Mutating an antibody Fv against a PTS EIIB type-3 domain-containing protein

The target is a PTS EIIB type-3 domain-containing protein from Erysipelotrichales: MKILLVCAGGLSSSIVMKKVRKYGEEIGEDIVIEAVGVADCEEEAQKGYDCVLTAPQVRNRFKELQKMVSIPIEAMAPQDYAIGNAKNIVALAKKISAGKA

The starting Fv, with each chain numbered sequentially (H: marks heavy, L: light, and target residues have no prefix): VH: QVHLVQSGSELKKPGASVKVSCKASGYLSTIYHIKWVRQAPGQGLEWMGWINVRNDNTAYAQGFTGRFVFSLDTSVDTAFLEISSLKTEDTGIYYCATRAPISPSGRGGDGDVPAVWGRGTLVTVSS VL: QSVLTQPPSASGTPGQSVNISCSGSSSNIGKFVVYWYQQLPGTAPKLLIYRDNKRPSGVPDRFSGSKSDTSASLAISGLRSEDEADYYCATFGGKNGALLFGGGTKLTVL

Predicted starting complex, target first:
């Protein structure tokens, strides 16, 4: 599972990514997560990610981001991002990556 | 399924311009980027860049930021590559390509890489 | 010179196996998935392998991919004359998100 996190930058994304990687280790799954800003999203999303998750801080640009990426994309719940709820974040990534409506 | 139909071969002199077309047909709802790839005679594949058919954003690889222009005419589902001030070194086959259509099985994580290719347009530049 | 290094040629006889190598770095193969393209003479490239070792529908299982560290390999078993083609590895890691292609390997089936 390879996740692209789109965020405004800052320390919150680093904390979320660390928690998601640790959760992957705890459940015995190879979970890769990387972060970019909106400006780099279109280019980075082409590089073999399973899905894109957007941070709450970039919610006003979600429709724009949807036009940029051909892979599944979804906004994270603000609570999950704020506390770094890795279980819920990974569950969301798996849900949208399955390609089911 | 998606099909890409490219325009016919071109014979040009140095200094002229050429415009190669790439018409998309079929299941276009999952198409975002049209990629362009050059192949000089007897040489390998060379990435040129892409244009996004949803927002007109472009990216050009190093070496293709000057005389090479990607464009769209969405009224006829066609992407274009224009090369100005042609040089003999521009001789080659120019391919357009796009990702595989996203299947119901959810294999969208395969990356946005060339999977469906046009047959290529030979551009020959000679005095 | 290609950032991804492939042998310029390879050969085998019908029924044999061959491997085509692709050497890169930690900034490309070491970080991103590898793709392989087959280009038959006079035709457009065809996606042969994606995500290091997976085959698109319609690609025979005698084609297989592998990756270790900063290198990738395409294995072709049970060679047939129709496998005579150019083979390119590809991955990300280029400037401006460019897809990097290897220099290509010309496979001859004798």
């Amino acid at each position: 599972m390879k996740i692209l996190l789109v965020c405004a930058g800052g320390l919150s994304s680093s904390i979320v990514m660390k928690k998601v990687r640790k959760y992957g280790e705890e459940i015995g799954e190879d979970i890769v997560i990387e972060a970019v800003g909106v400006a780099d999203c279109e280019e980075e999303a082409q590089k073999g990610y399973d899905c894109v998750l957007t941070a709450p801080q970039v919610r006003n640009r979600f429709k724009e981001l949807q036009k940029m990426v051909s892979i599944p994309i979804e906004a994270m719940a603000p609570q999950d991002y704020a506390i770094g709820n890795a279980k819920n974040i990974v569950a969301l990534a798996k849900k949208i990556s399955a390609g089911k409506a | 399924q998606v099909h890409l139909v490219q325009s016919g071969s071109e014979l040009k002199k140095p200094g002229a311009s050429v415009k190669v077309s790439c018409k998309a047909s079929g299941y276009l709802s999952t198409i975002y980027h049209i990629k362009w790839v050059r192949q000089a005679p007897g040489q390998g594949l060379e990435w040129m860049g892409w244009i996004n058919v949803r927002n007109d954003n472009t990216a050009y690889a190093q070496g293709f930021t000057g005389r090479f222009v990607f464009s769209l005419d969405t009224s006829v589902d066609t992407a274009f590559l224009e090369i100005s001030s042609l040089k003999t070194e521009d001789t080659g086959i120019y391919y357009c390509a796009t990702r595989a259509p996203i299947s119901p099985s959810g294999r969208g994580g395969d990356g946005d890489v060339p999977a469906v290719w046009g047959r290529g347009t030979l551009v020959t530049v000679s005095s | 010179q290609s950032v991804l290094t492939q042998p310029p040629s390879a050969s085998g006889t019908p029924g044999q196996s061959v491997n085509i190598s692709c050497s890169g770095s930690s900034s490309n193969i070491g970080k991103f998935v590898v793709y392989w393209y087959q280009q038959l003479p006079g035709t457009a490239p065809k996606l042969l392998i994606y995500r290091d070792n997976k085959r698109p529908s319609g690609v025979p299982d005698r084609f297989s991919g592998s990756k270790s560290d900063t290198s990738a390999s395409l294995a072709i078993s049970g060679l047939r004359s129709e496998d005579e083609a150019d083979y390119y590895c590809a991955t990300f890691g280029g400037k401006n998100g460019a897809l990097l292609f290897g220099g290509g390997t010309k496979l001859t089936v004798l």

Every structure and binding effect here comes from computation, not measurement.

Step 1. What does H:R54M + H:I102T, in CDR-H2 and CDR-H3, do to the starting design?

Result: The pair is computed to be strongly unfavorable and is dropped. Originally H:R54 rests against K67 and H:I102 grazes S70. The variant cannot be placed reliably on the target, and neither mutation can be blamed alone.

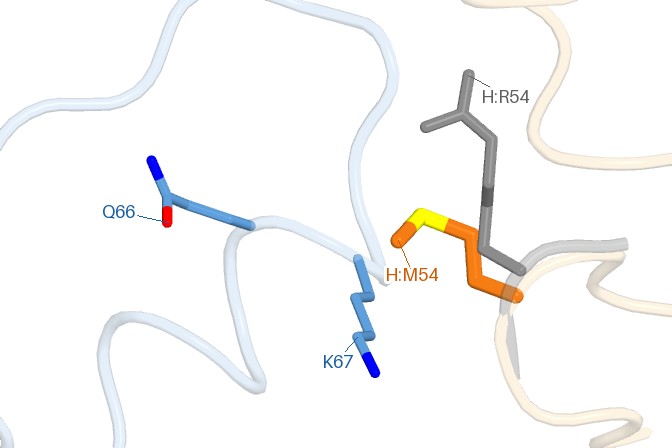
H:R54M overlaid on the earlier pose near Q66 and K67, with the old side chain gray, the new one orange and target residues blue. Dashes in these pictures mark polar contacts in a single prediction; the discussion ignores those that don't recur across predictions.

Step 2. How does H:G109Y in CDR-H3 fare?

Result: It is computed to be strongly unfavorable, so the start remains the running best. The glycine has no steady target contact, and the variant's binding mode is uncertain. The loop may need glycine's small size or backbone freedom.

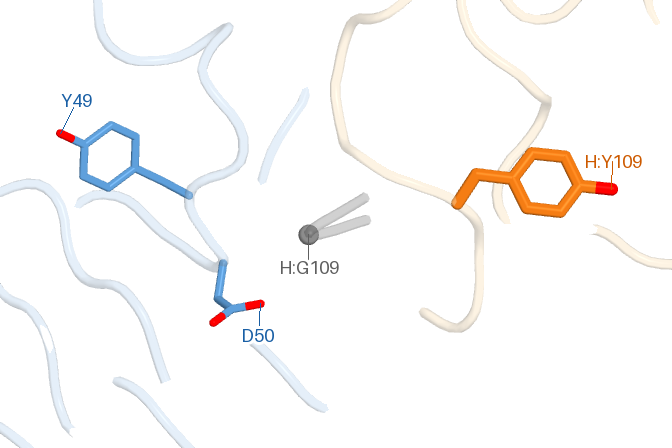
H:G109Y overlaid on the earlier pose, with target Y49 and D50.

Step 3. What happens when H:N57E puts an acid in CDR-H2?

Result: Computed to be highly unfavorable, the mutation is discarded. H:N57 hydrogen-bonds to E42, whereas the variant yields no dependable complex. A neutral amide can donate a hydrogen bond to that carboxylate; a charged glutamate cannot, and probably repels it.

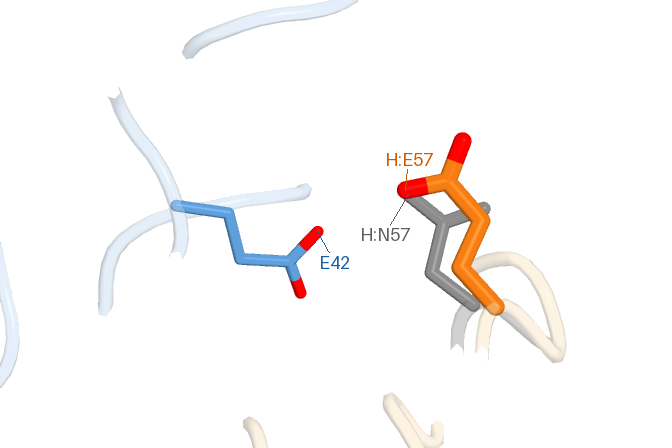
H:N57E overlaid on the earlier pose beside target E42.

Step 4. What is the effect of H:Y32N in CDR-H1?

Result: The effect is computed to be unfavorable, and tyrosine stays. It lies against K67, V69 and S70, a surface that the smaller asparagine probably cannot cover, although the variant's own contacts are uncertain.

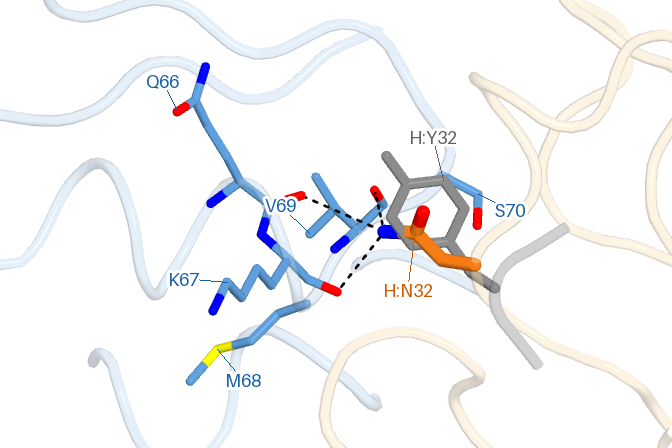
H:Y32N with the target stretch from Q66 to S70.

Step 5. What follows when H:I102E puts an acid in CDR-H3?

Result: This is computed to be strongly favorable and becomes the running best. Isoleucine only brushes S70, and glutamate holds no steady target contact. Elsewhere, H:Y32 gains a hydrogen bond to the V69 backbone, and the backbones of H:G109 and Y49 form another. Bonds from H:K35 to Q46 and from L:R51 to the G48 backbone are lost. Glutamate may help the loop settle differently, but its own contacts do not explain the gain.

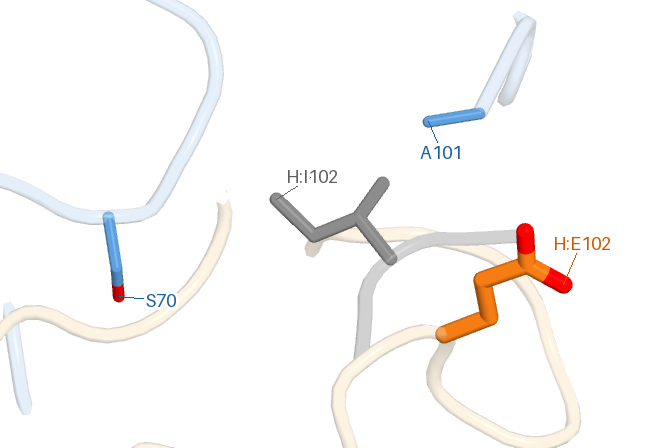
H:I102E with target S70 and A101.

Step 6. How does H:R54K + L:N96S, in CDR-H2 and CDR-L3, compare?

Result: Together they are computed to be favorable, and both are carried forward. In the running best H:R54 only skims K67, while lysine packs against it. H:N55 also gains contact with K67, and H:Y32 bonds to the Q66 backbone. L:S96, like the asparagine it replaces, hardly meets E43. Closer packing around K67 may be the benefit, but neither mutation is tested alone.

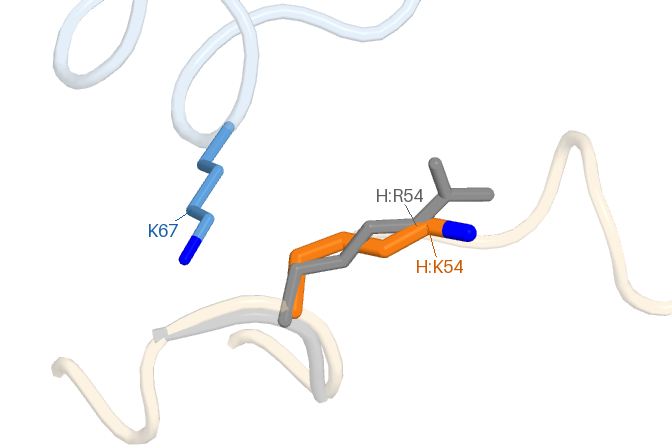
H:R54K beside target K67.

Step 7. What about H:G109D + L:S96D, an acid in each CDR3?

Result: The combination is computed to be strongly unfavorable and is set aside. Beforehand, H:G109 bonds to the Y49 backbone and L:S96 lightly touches E43; afterward, no trustworthy pose emerges. Losing glycine, or bringing negative charge near D50 or E43, could be responsible.

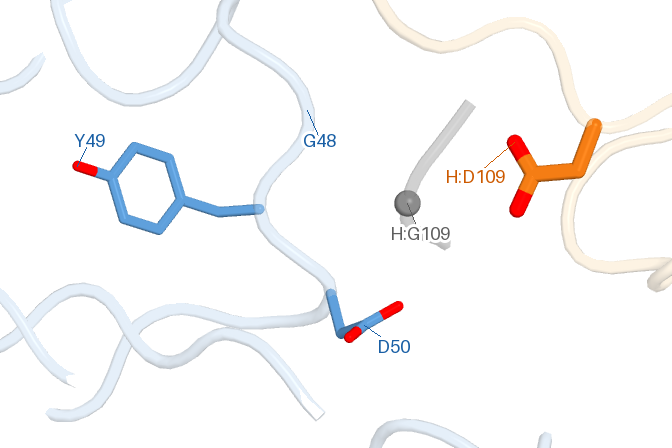
H:G109D overlaid on the earlier pose, with target G48, Y49 and D50.

Step 8. What does adding a hydroxyl through H:A59S in CDR-H2 do?

Result: It is computed to be roughly neutral, so alanine stays. Serine hydrogen-bonds to E43, where alanine has no steady contact. The new bond may only repay the cost of taking both groups away from water.

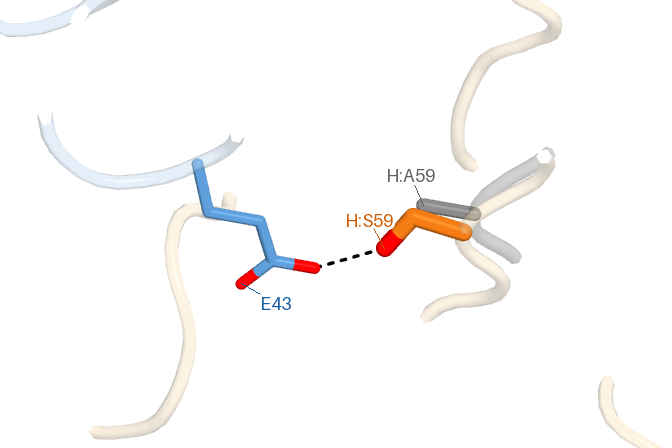
H:A59S beside target E43.

Step 9. How does the design respond to L:F32L in CDR-L1?

Result: Leucine is computed to be very unfavorable and is not kept. The phenylalanine lies against K47, and the variant's placement is unresolved. A flat ring may support the lysine's hydrocarbon stem better than a branched side chain does.

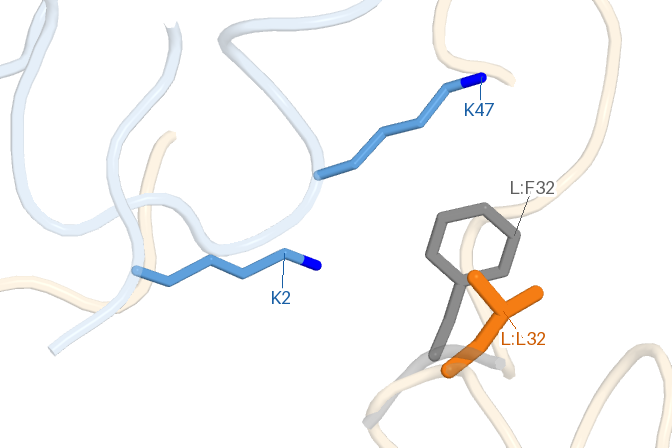
L:F32L overlaid on the earlier pose, with target K2 and K47.

Step 10. What comes of H:R99N in CDR-H3?

Result: The running best stands, as this is computed to be strongly unfavorable. Arginine packs against S70 and hydrogen-bonds to it, while asparagine scarcely reaches it. The pose shifts: L:R51 gains a salt bridge with D50, but H:Y32 loses its Q66 and M68 contacts and H:N55 leaves K67. Arginine's length appears to matter.

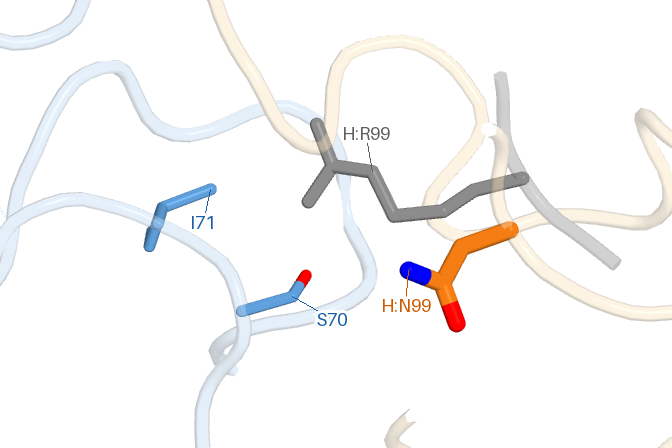
H:R99N with target S70 and I71.

Step 11. What happens when H:N57K puts a positive charge in CDR-H2?

Result: It is computed to be highly unfavorable and is rejected. The hydrogen bond to E42 becomes a salt bridge, but H:Y32 loses its bond to the Q66 backbone and its packing with M68. Since glutamate also fares poorly here, a short, neutral side chain seems to fit better than a longer one of either charge.

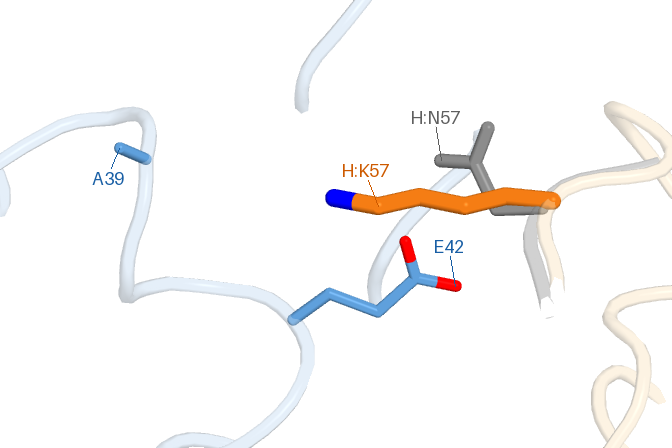
H:N57K with target A39 and E42.

Step 12. How does L:F92Y in CDR-L3 fare?

Result: Tyrosine is computed to be unfavorable, so phenylalanine remains. The new residue keeps the K47 contact, packs against Q46 and bonds to its backbone. H:K35 and H:W50 also engage Q46, and L:R51 bonds to the G48 backbone. However, H:Y32 lets go of Q66 and M68, and H:N55 of K67. Those losses may outweigh the gains around Q46.

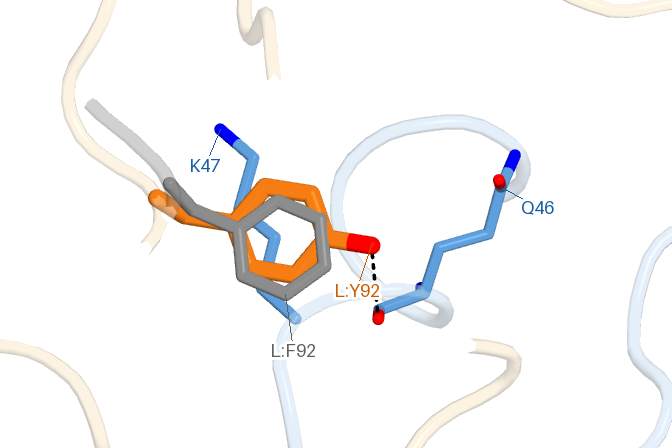
L:F92Y with target Q46 and K47.

Step 13. What does H:W50H + H:G109L, in CDR-H2 and CDR-H3, do?

Result: This pair is computed to be strongly unfavorable and is left behind. In the running best H:W50 sits against E42 and H:G109 bonds to the Y49 backbone; the variant has no reliable bound arrangement. The smaller ring, the loss of glycine or both may be at fault.

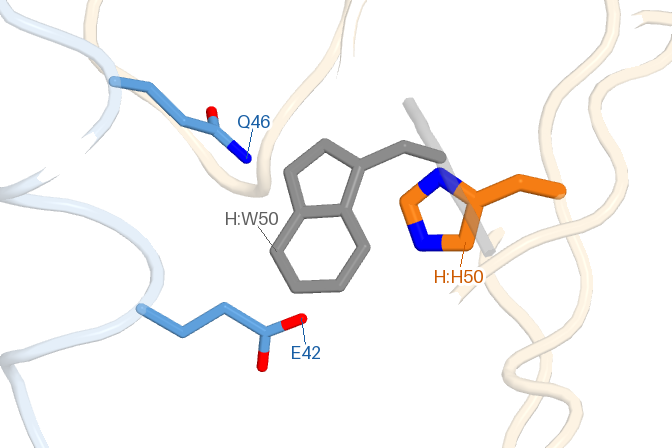
H:W50H with target E42 and Q46.

Step 14. What does adding a hydroxyl through L:G97S in CDR-L3 do?

Result: The mutation is computed to be favorable and joins the running best. Glycine only grazes E43 and K47, whereas serine packs against E43 and hydrogen-bonds to it through both side chain and backbone. The backbones of L:G94, L:K95 and L:S96 also gain bonds to K47. Serine may steady the loop in a shape that suits both target residues.

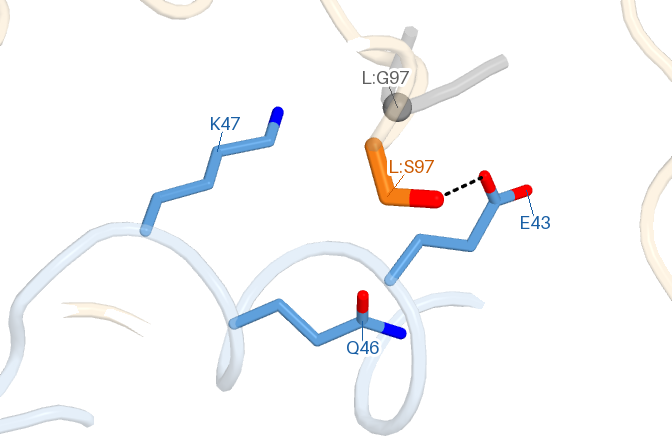
L:G97S with target E43, Q46 and K47.

Step 15. How does L:F32W + L:F92I, in CDR-L1 and CDR-L3, compare?

Result: The two are computed to be strongly unfavorable together, and neither is adopted. Both positions still contact K47. H:K35 and H:W50 gain contacts with Q46, and H:D112 with S70, but the backbone bonds from H:G109 to Y49 and H:D112 to Q46 disappear, as does H:N55 packing against K67. Reshaping the side chains around K47 may disturb the heavy chain's fit.

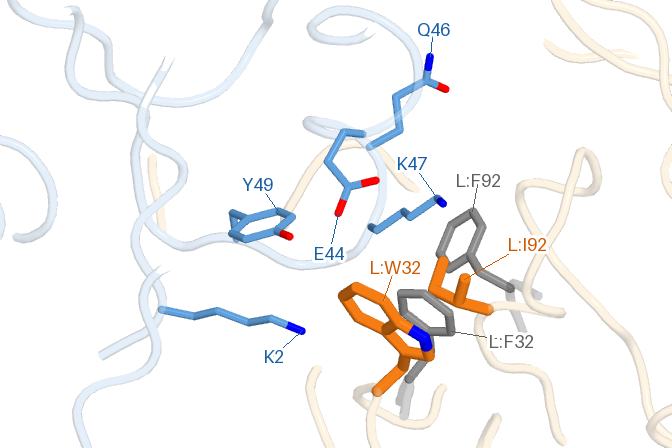
L:F32W + L:F92I with target K2, E44, Q46, K47 and Y49.

The overall best carries H:R54K + H:I102E + L:N96S + L:G97S and is computed to be far more favorable than the start, with a confidently predicted interface: VH: QVHLVQSGSELKKPGASVKVSCKASGYLSTIYHIKWVRQAPGQGLEWMGWINVKNDNTAYAQGFTGRFVFSLDTSVDTAFLEISSLKTEDTGIYYCATRAPESPSGRGGDGDVPAVWGRGTLVTVSS VL: QSVLTQPPSASGTPGQSVNISCSGSSSNIGKFVVYWYQQLPGTAPKLLIYRDNKRPSGVPDRFSGSKSDTSASLAISGLRSEDEADYYCATFGGKSSALLFGGGTKLTVL

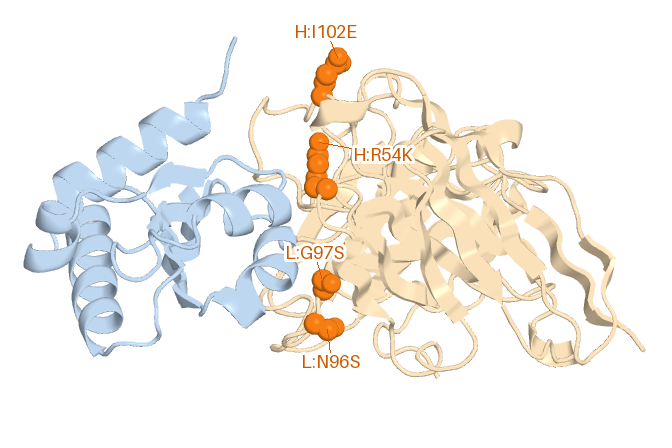
The final complex, with the target pale blue, the binder pale orange and side chains that differ from the start as orange spheres.

What does this target want from a binder?

Around E42 and Q46, the predictions favor hydrogen-bonding side chains at H:H33, H:N52 and H:N57, beside the ring of H:W50. Only H:N57 is tested alone, and it prefers its short, neutral amide. Along K67 to S70, they favor an aromatic H:Y32 and a long H:R99, with H:K54 and H:N55 against K67. Around K47 and E43, they favor phenylalanines at L:F32 and L:F92 and a small hydroxyl side chain at L:S97. In CDR-H3, they favor glutamate at H:E102, apparently for an indirect reason, and glycine at H:G109, whose backbone pairs with Y49.

The predictions argue against charging H:N57, shrinking H:Y32, H:R99 or L:F32, and replacing H:G109. An added hydrogen bond or salt bridge is not enough by itself: the modelled interface fares worse when such gains come at the expense of contacts along Q66 to M68.